# Shaping a nanobody against an ANTAR domain-containing protein

The target is an ANTAR domain-containing protein from Ancylobacter, possibly just one domain of it. Its binding site is mostly helical and mixes acidic, polar and hydrophobic side chains.

Target sequence: MREHDEIVDAMAISLAQSTCDLADEREVALLLLSAGYDEREIADHRRQAVRLAAASRRTDSICAGLSGGAYG

Starting nanobody: EVQLLESGGGEVQPGGSLRLSCAASGFTISDYYMSWYRQAPGKQREWVSTIFRSGSTEYAESVKGRFTISRDNAKNTLYLQMSSLRAEDTAVYYCAAFFVDRSRGRIYSYWGQGTLVTVKP

Co-folded model of the target and the binder:
């Protein structure tokens, strides 16, 4: 059984592992739909997931430019 | 020190089966989101499957019904059982571990070196 917090974490991981422009709401929604989330899950959780992914990307950039390489 | 070590790749005929293993050290795999990704030559890396901390599993549509992710917590090892293999499954397969620290707003990621799976035409 998938927990509510696991849904947010999984979305954030998908966004962080992508090259998606996190400020582009359409690109984010399309990525999450293609990852298998339905529109209700996206509506409920996408803002929190985006904030977590964005914060993670900013920290990676500060800490030695590991943004692209750290994900792959 | 965190390490992930994949094994089990090789050549197989179409319709064949392989089991990939990913031995983890330096952390407890049941505390992490454990995933398989793959990358074919000239393509972007593609998500294959994830086993969640709860034990729930998710699969990419292209592998659903043919691949099974599992873990053995006592051996601290992640598995990918692949069956009904096709030429399009040819890729380097990567084990990945993700830890989400919401208090710091960080997603930590760790990757193995990859293991090559070749499905001969």

All structures and binding outcomes here are computed, and none is measured experimentally. Residues are numbered sequentially along each chain, not by an antibody scheme.

At the start, the binder's Y33 in CDR1, R53 and S54 in CDR2, and R102 in CDR3 gather around an acidic patch made of the target's D5, E6 and D9. The binder's F98, V100 and I107, all in CDR3, lie against target I13. Each variant is made from the best design so far, called the baseline, and compared with it. Replacements always refer to the binder.

## 1. What do R53S and R102G do together?

The variant is predicted to bind more weakly, so the baseline stays. Binder R53 forms salt bridges with target E6 and D9, and binder R102 with target D5 and D9. With serine and glycine in their place, the nanobody cannot be positioned reliably. Losing positive charge and reach at the acidic patch is a likely cause, though the replacements cannot be judged separately.

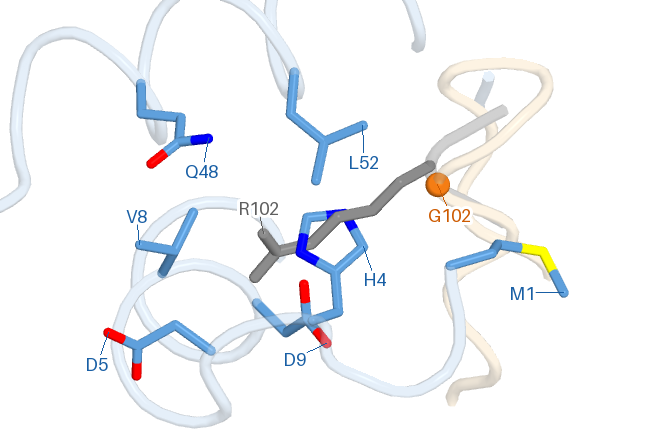
R102G is shown with the old side chain in gray, the new residue in orange, and target residues including D5, V8 and D9 in blue. Each close-up shows one of several predicted models, with close polar atoms joined by dashes; some don't hold up in repeat predictions, and the text doesn't count them.

## 2. How does the design respond to E58D and F99R?

Predicted binding is about the same, and neither replacement is kept. In CDR2, the shorter aspartate preserves the salt bridge that glutamate makes with target R2. Binder position 99, in CDR3, has no lasting contact with the target as either phenylalanine or arginine, which may be why such different chemistry is tolerated.

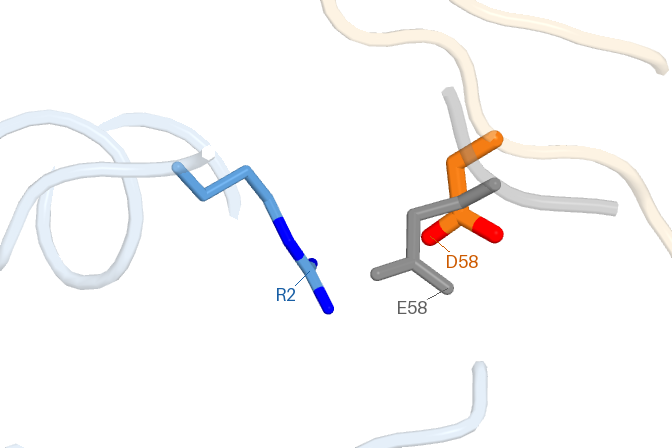
E58D is shown beside target R2.

## 3. What about E58D alone?

This leaves predicted binding essentially unchanged, and the starting design remains the baseline. Either acidic side chain pairs with target R2, so a difference of one methylene group appears to matter little.

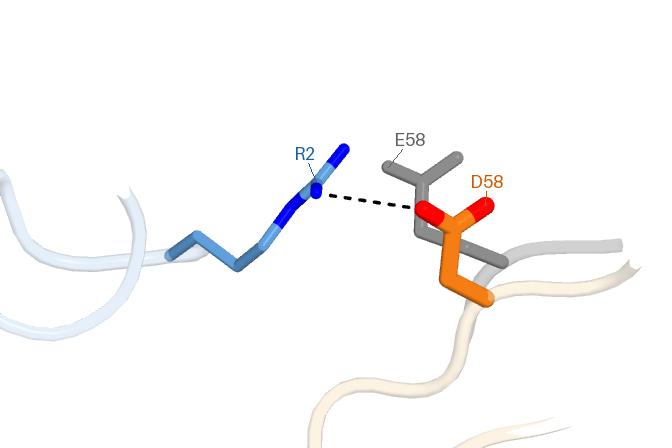
The single replacement E58D is drawn with target R2.

## 4. What follows from F52K?

The nanobody is predicted to bind more tightly, and K52 enters the baseline. The phenylalanine in CDR2 rests against target R2, E6 and A10, whereas the lysine rests only against E6. A positive charge may suit this acidic neighbourhood better than an aromatic ring does. No salt bridge from K52 appears, however, so the contacts alone do not account for the gain.

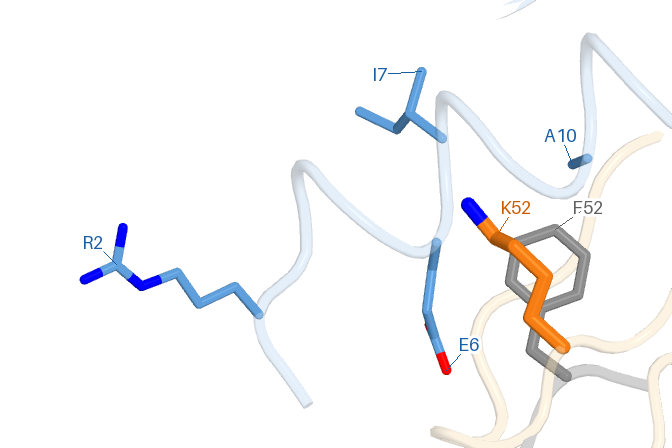
F52K is shown among target R2, E6, I7 and A10.

## 5. How does R53Y fare?

It is predicted to bind more weakly, so arginine stays. Tyrosine retains the backbone hydrogen bond to target E6 but gives up the salt bridge with target D9 and the contact with target M1. Elsewhere, binder Q44 loses a hydrogen bond to target T19. A neutral ring probably cannot make up for the missing charge pairing.

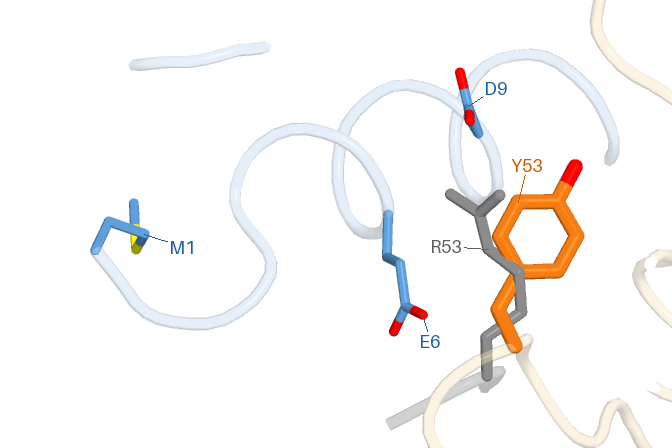
R53Y appears with target M1, E6 and D9.

## 6. What happens with K52F and F99R?

This pair is predicted to bind more weakly and is set aside. The restored phenylalanine touches target A10 as well as E6, while binder position 99 again makes no consistent contact. The result fits the earlier preference for lysine at position 52, although a contribution from F99R cannot be excluded.

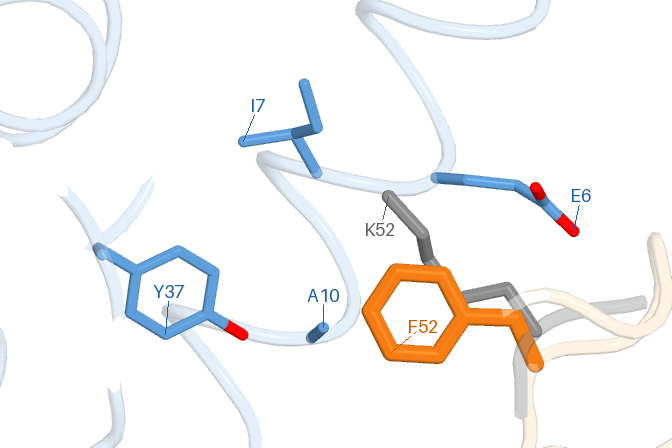
K52F is drawn with target E6, I7, A10 and Y37.

## 7. What is the effect of Y33R?

The variant is predicted to bind far more weakly, and the baseline keeps Y33. This tyrosine lies across target E6, D9 and I13 and hydrogen bonds to D9. Arginine instead forms a salt bridge with target E6 and leans on A10, while binder R53 and S54 lose their hydrogen bonds to E6. Added positive charge thus seems a poor trade when it disrupts an existing network.

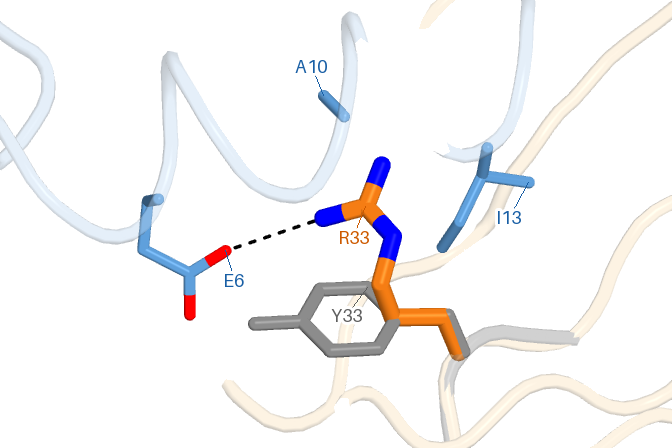
Y33R is shown with target E6, A10 and I13, with the old binder laid onto the new pose.

## 8. What comes of combining S54D and F98L?

Together they give a design predicted to bind much more weakly, and neither is carried forward. In the baseline, binder S54 hydrogen bonds to target E6, and binder F98 sits against target I13 and Q17. The variant has no dependable modelled placement. Aspartate might repel E6, and leucine might cover less of the helix, but either or both could be responsible.

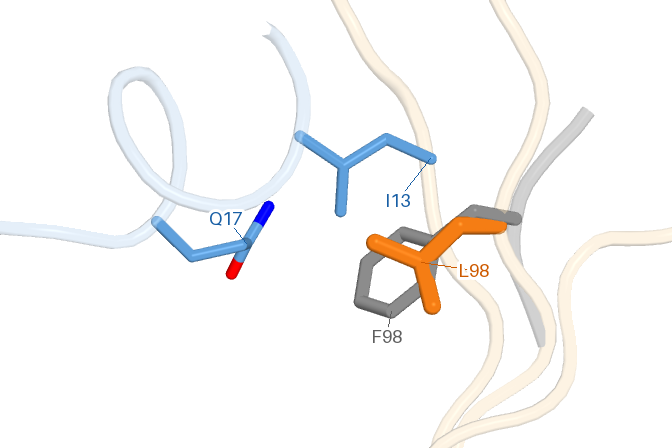
F98L is shown with target I13 and Q17, with the variant laid onto the earlier design's pose.

## 9. How do E58Q and R102W affect the design?

It is predicted to bind more tightly, and both replacements join the baseline. Binder E58, which by now contacts target Y37, becomes a glutamine that keeps the hydrogen bond to that tyrosine and adds one to the backbone of target A35.

At binder position 102, tryptophan gives up arginine's salt bridges with target D5 and D9. It still touches target V8, hydrogen bonds to D9, and now reaches Q48 and L52. The broad indole ring plausibly suits a spot offering both nonpolar surface and a hydrogen bond partner, but this variant cannot divide the credit between the replacements.

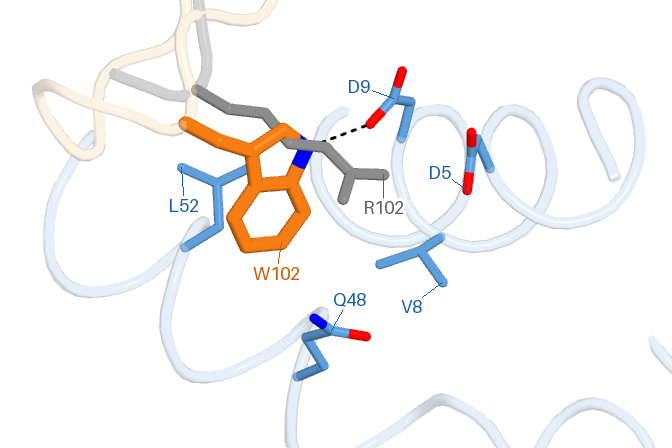
R102W is drawn among target D5, V8, D9, Q48 and L52.

## 10. What does R106Y change?

With this replacement the nanobody is predicted to bind more tightly, making it the new baseline. The arginine in CDR3 contacts only target T59. Tyrosine lies along target S56, T59 and D60 and hydrogen bonds to D60. A flat ring with a polar tip appears to fit this helical surface better than a flexible, charged chain.

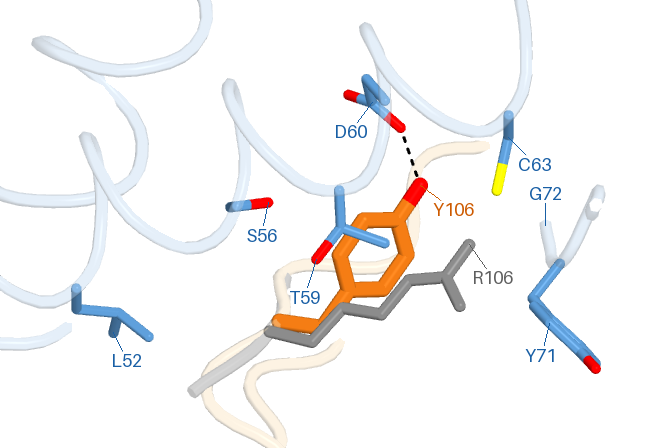
R106Y appears with target residues including S56, T59 and D60.

## 11. Where do V100N and I107V lead?

The variant is predicted to bind far more weakly and is dropped. Binder V100 normally touches target D9 and I13, while binder I107 nestles among target A12, I13, L52 and S56. No trustworthy arrangement emerges after the change. Adding a polar amide and shortening a side chain could each disturb this largely hydrophobic cluster, and their effects are not separated.

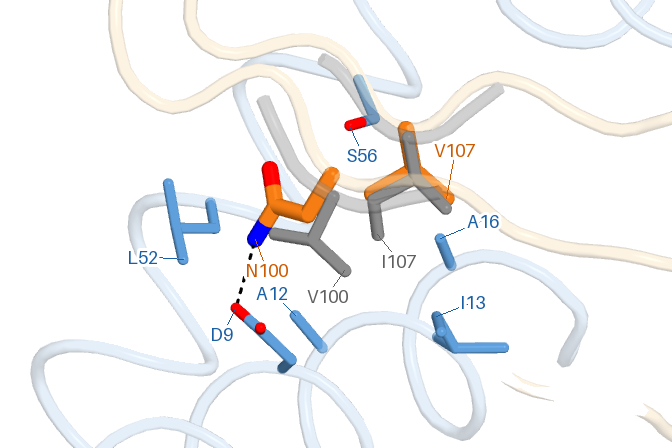
V100N and I107V are shown with target D9, A12, I13, A16, L52 and S56.

## 12. How does the pairing of F98I and Y110S turn out?

This design is predicted to bind much more weakly, leaving the baseline as it is. Isoleucine at binder position 98 still meets target I13 but no longer reaches Q17. Position 110, also in CDR3, has no stable target contact before or after. The lost aromatic coverage may matter, although Y110S could also act indirectly through the shape of the loop.

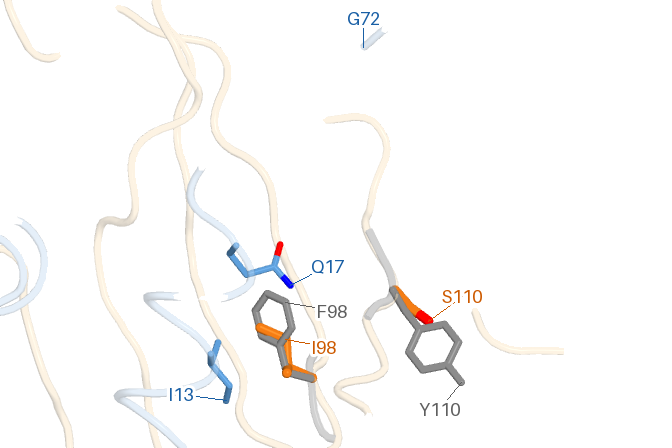
F98I and Y110S are drawn with target I13, Q17 and G72.

## 13. What results from W102R and Y106R?

Restoring these arginines gives a variant predicted to bind more weakly, so the aromatic residues stay. Binder R102 regains salt bridges with target D5 and D9 but loses touch with Q48 and L52. Binder R106 keeps only target T59, without the hydrogen bond to D60. The recovered charge pairing apparently does not repay the lost packing.

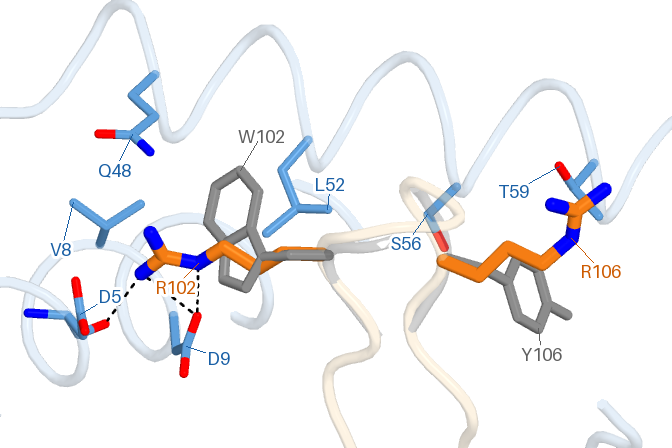
W102R and Y106R appear with target D5, V8, D9, Q48, L52, S56 and T59.

## 14. What does W102R do by itself?

The nanobody is predicted to bind far more weakly, and W102 is retained. Arginine contacts target D5 and forms a salt bridge with D9, but the packing against target V8, Q48 and L52 disappears. Binder R53 also loses its salt bridge with D9, perhaps because the arginines compete.

This variant isolates the value of tryptophan in the baseline. The contacts do not clearly explain why the drop is larger here than when Y106R accompanies it.

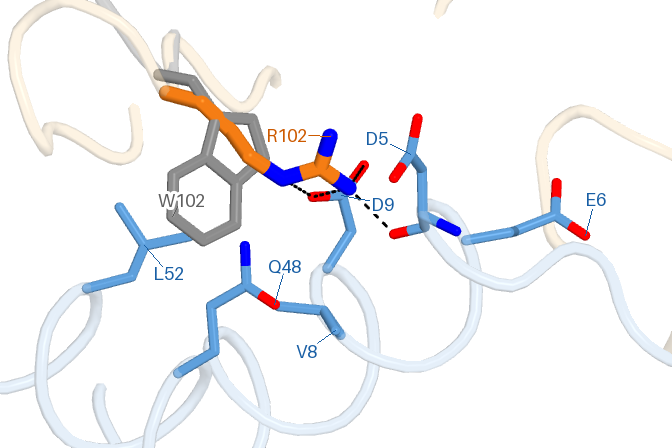
W102R is shown with target D5, E6, V8, D9, Q48 and L52.

## 15. How does S54Y compare with the baseline?

Predicted binding stays roughly level, and serine is kept. Tyrosine exchanges serine's hydrogen bonds to target E6 for one to the backbone of target M1, and it rests against M1, R2 and E6. Binder R53 also gains contact with E6. The gains and losses may simply balance.

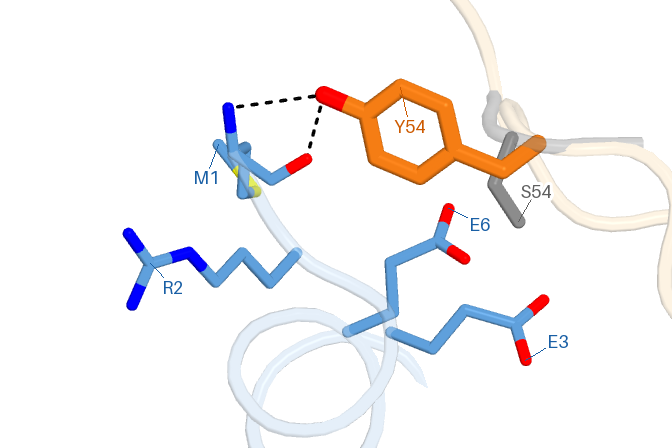
S54Y is drawn beside target M1, R2, E3 and E6.

## 16. What happens when Q58D accompanies W102R?

The combination is predicted to bind far more weakly and is not adopted. Binder D58 only grazes target A10 and Y37, lacking glutamine's hydrogen bond to the latter. Binder R102 pairs with target D9 and touches V8, but again misses Q48 and L52. Because W102R alone causes a large drop, the cost of Q58D, if any, is unclear.

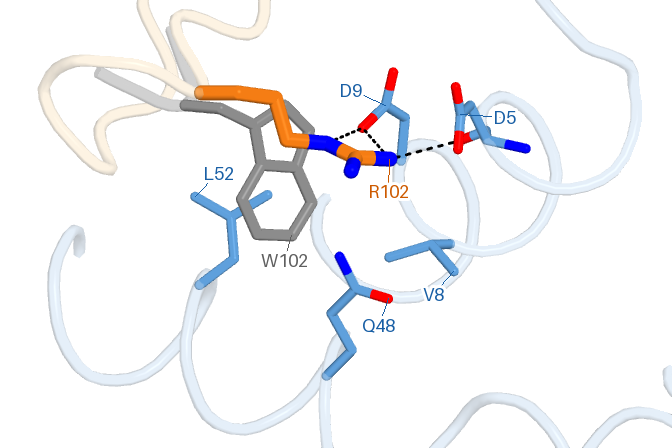
W102R appears among target D5, V8, D9, Q48 and L52.

## The resulting design

The best design overall is variant 10, which carries F52K, E58Q, R102W and R106Y. It is predicted to bind far more tightly than the starting nanobody, and its interface is modelled with confidence.

Final sequence: EVQLLESGGGEVQPGGSLRLSCAASGFTISDYYMSWYRQAPGKQREWVSTIKRSGSTQYAESVKGRFTISRDNAKNTLYLQMSSLRAEDTAVYYCAAFFVDWSRGYIYSYWGQGTLVTVKP

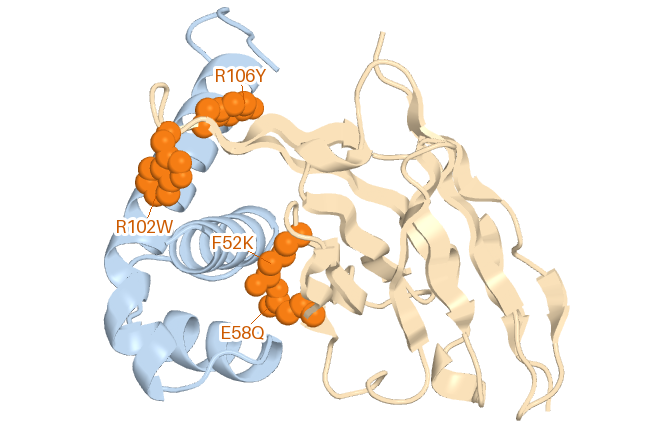
The whole final complex is shown with the target in pale blue, the binder in pale orange, and the side chains that differ from the start as orange spheres.

## What this target wants from a binder

Around the target's acidic E6 and D9, the predictions favor a tyrosine at binder position 33 that both packs and hydrogen bonds, supported by positive side chains at 52 and 53. Position 54 accepts serine or tyrosine about equally. Glutamine at binder position 58 hydrogen bonds to target Y37, though its benefit is never tested alone.

In CDR3, the predictions favor large aromatic side chains that can also hydrogen bond. Tryptophan at 102 spans target V8, Q48 and L52 while bonding to D9, and tyrosine at 106 covers target S56, T59 and D60. The binder's hydrophobic F98, V100 and I107 appear worth preserving around target I13, although that evidence comes from paired replacements.

The predictions argue against removing the charge at binder position 53, and against shrinking the hydrophobic cluster or making it polar. They also discourage choosing arginine simply because the site is acidic: at binder positions 33, 102 and 106, the favored side chain is an aromatic ring with a hydrogen bond donor.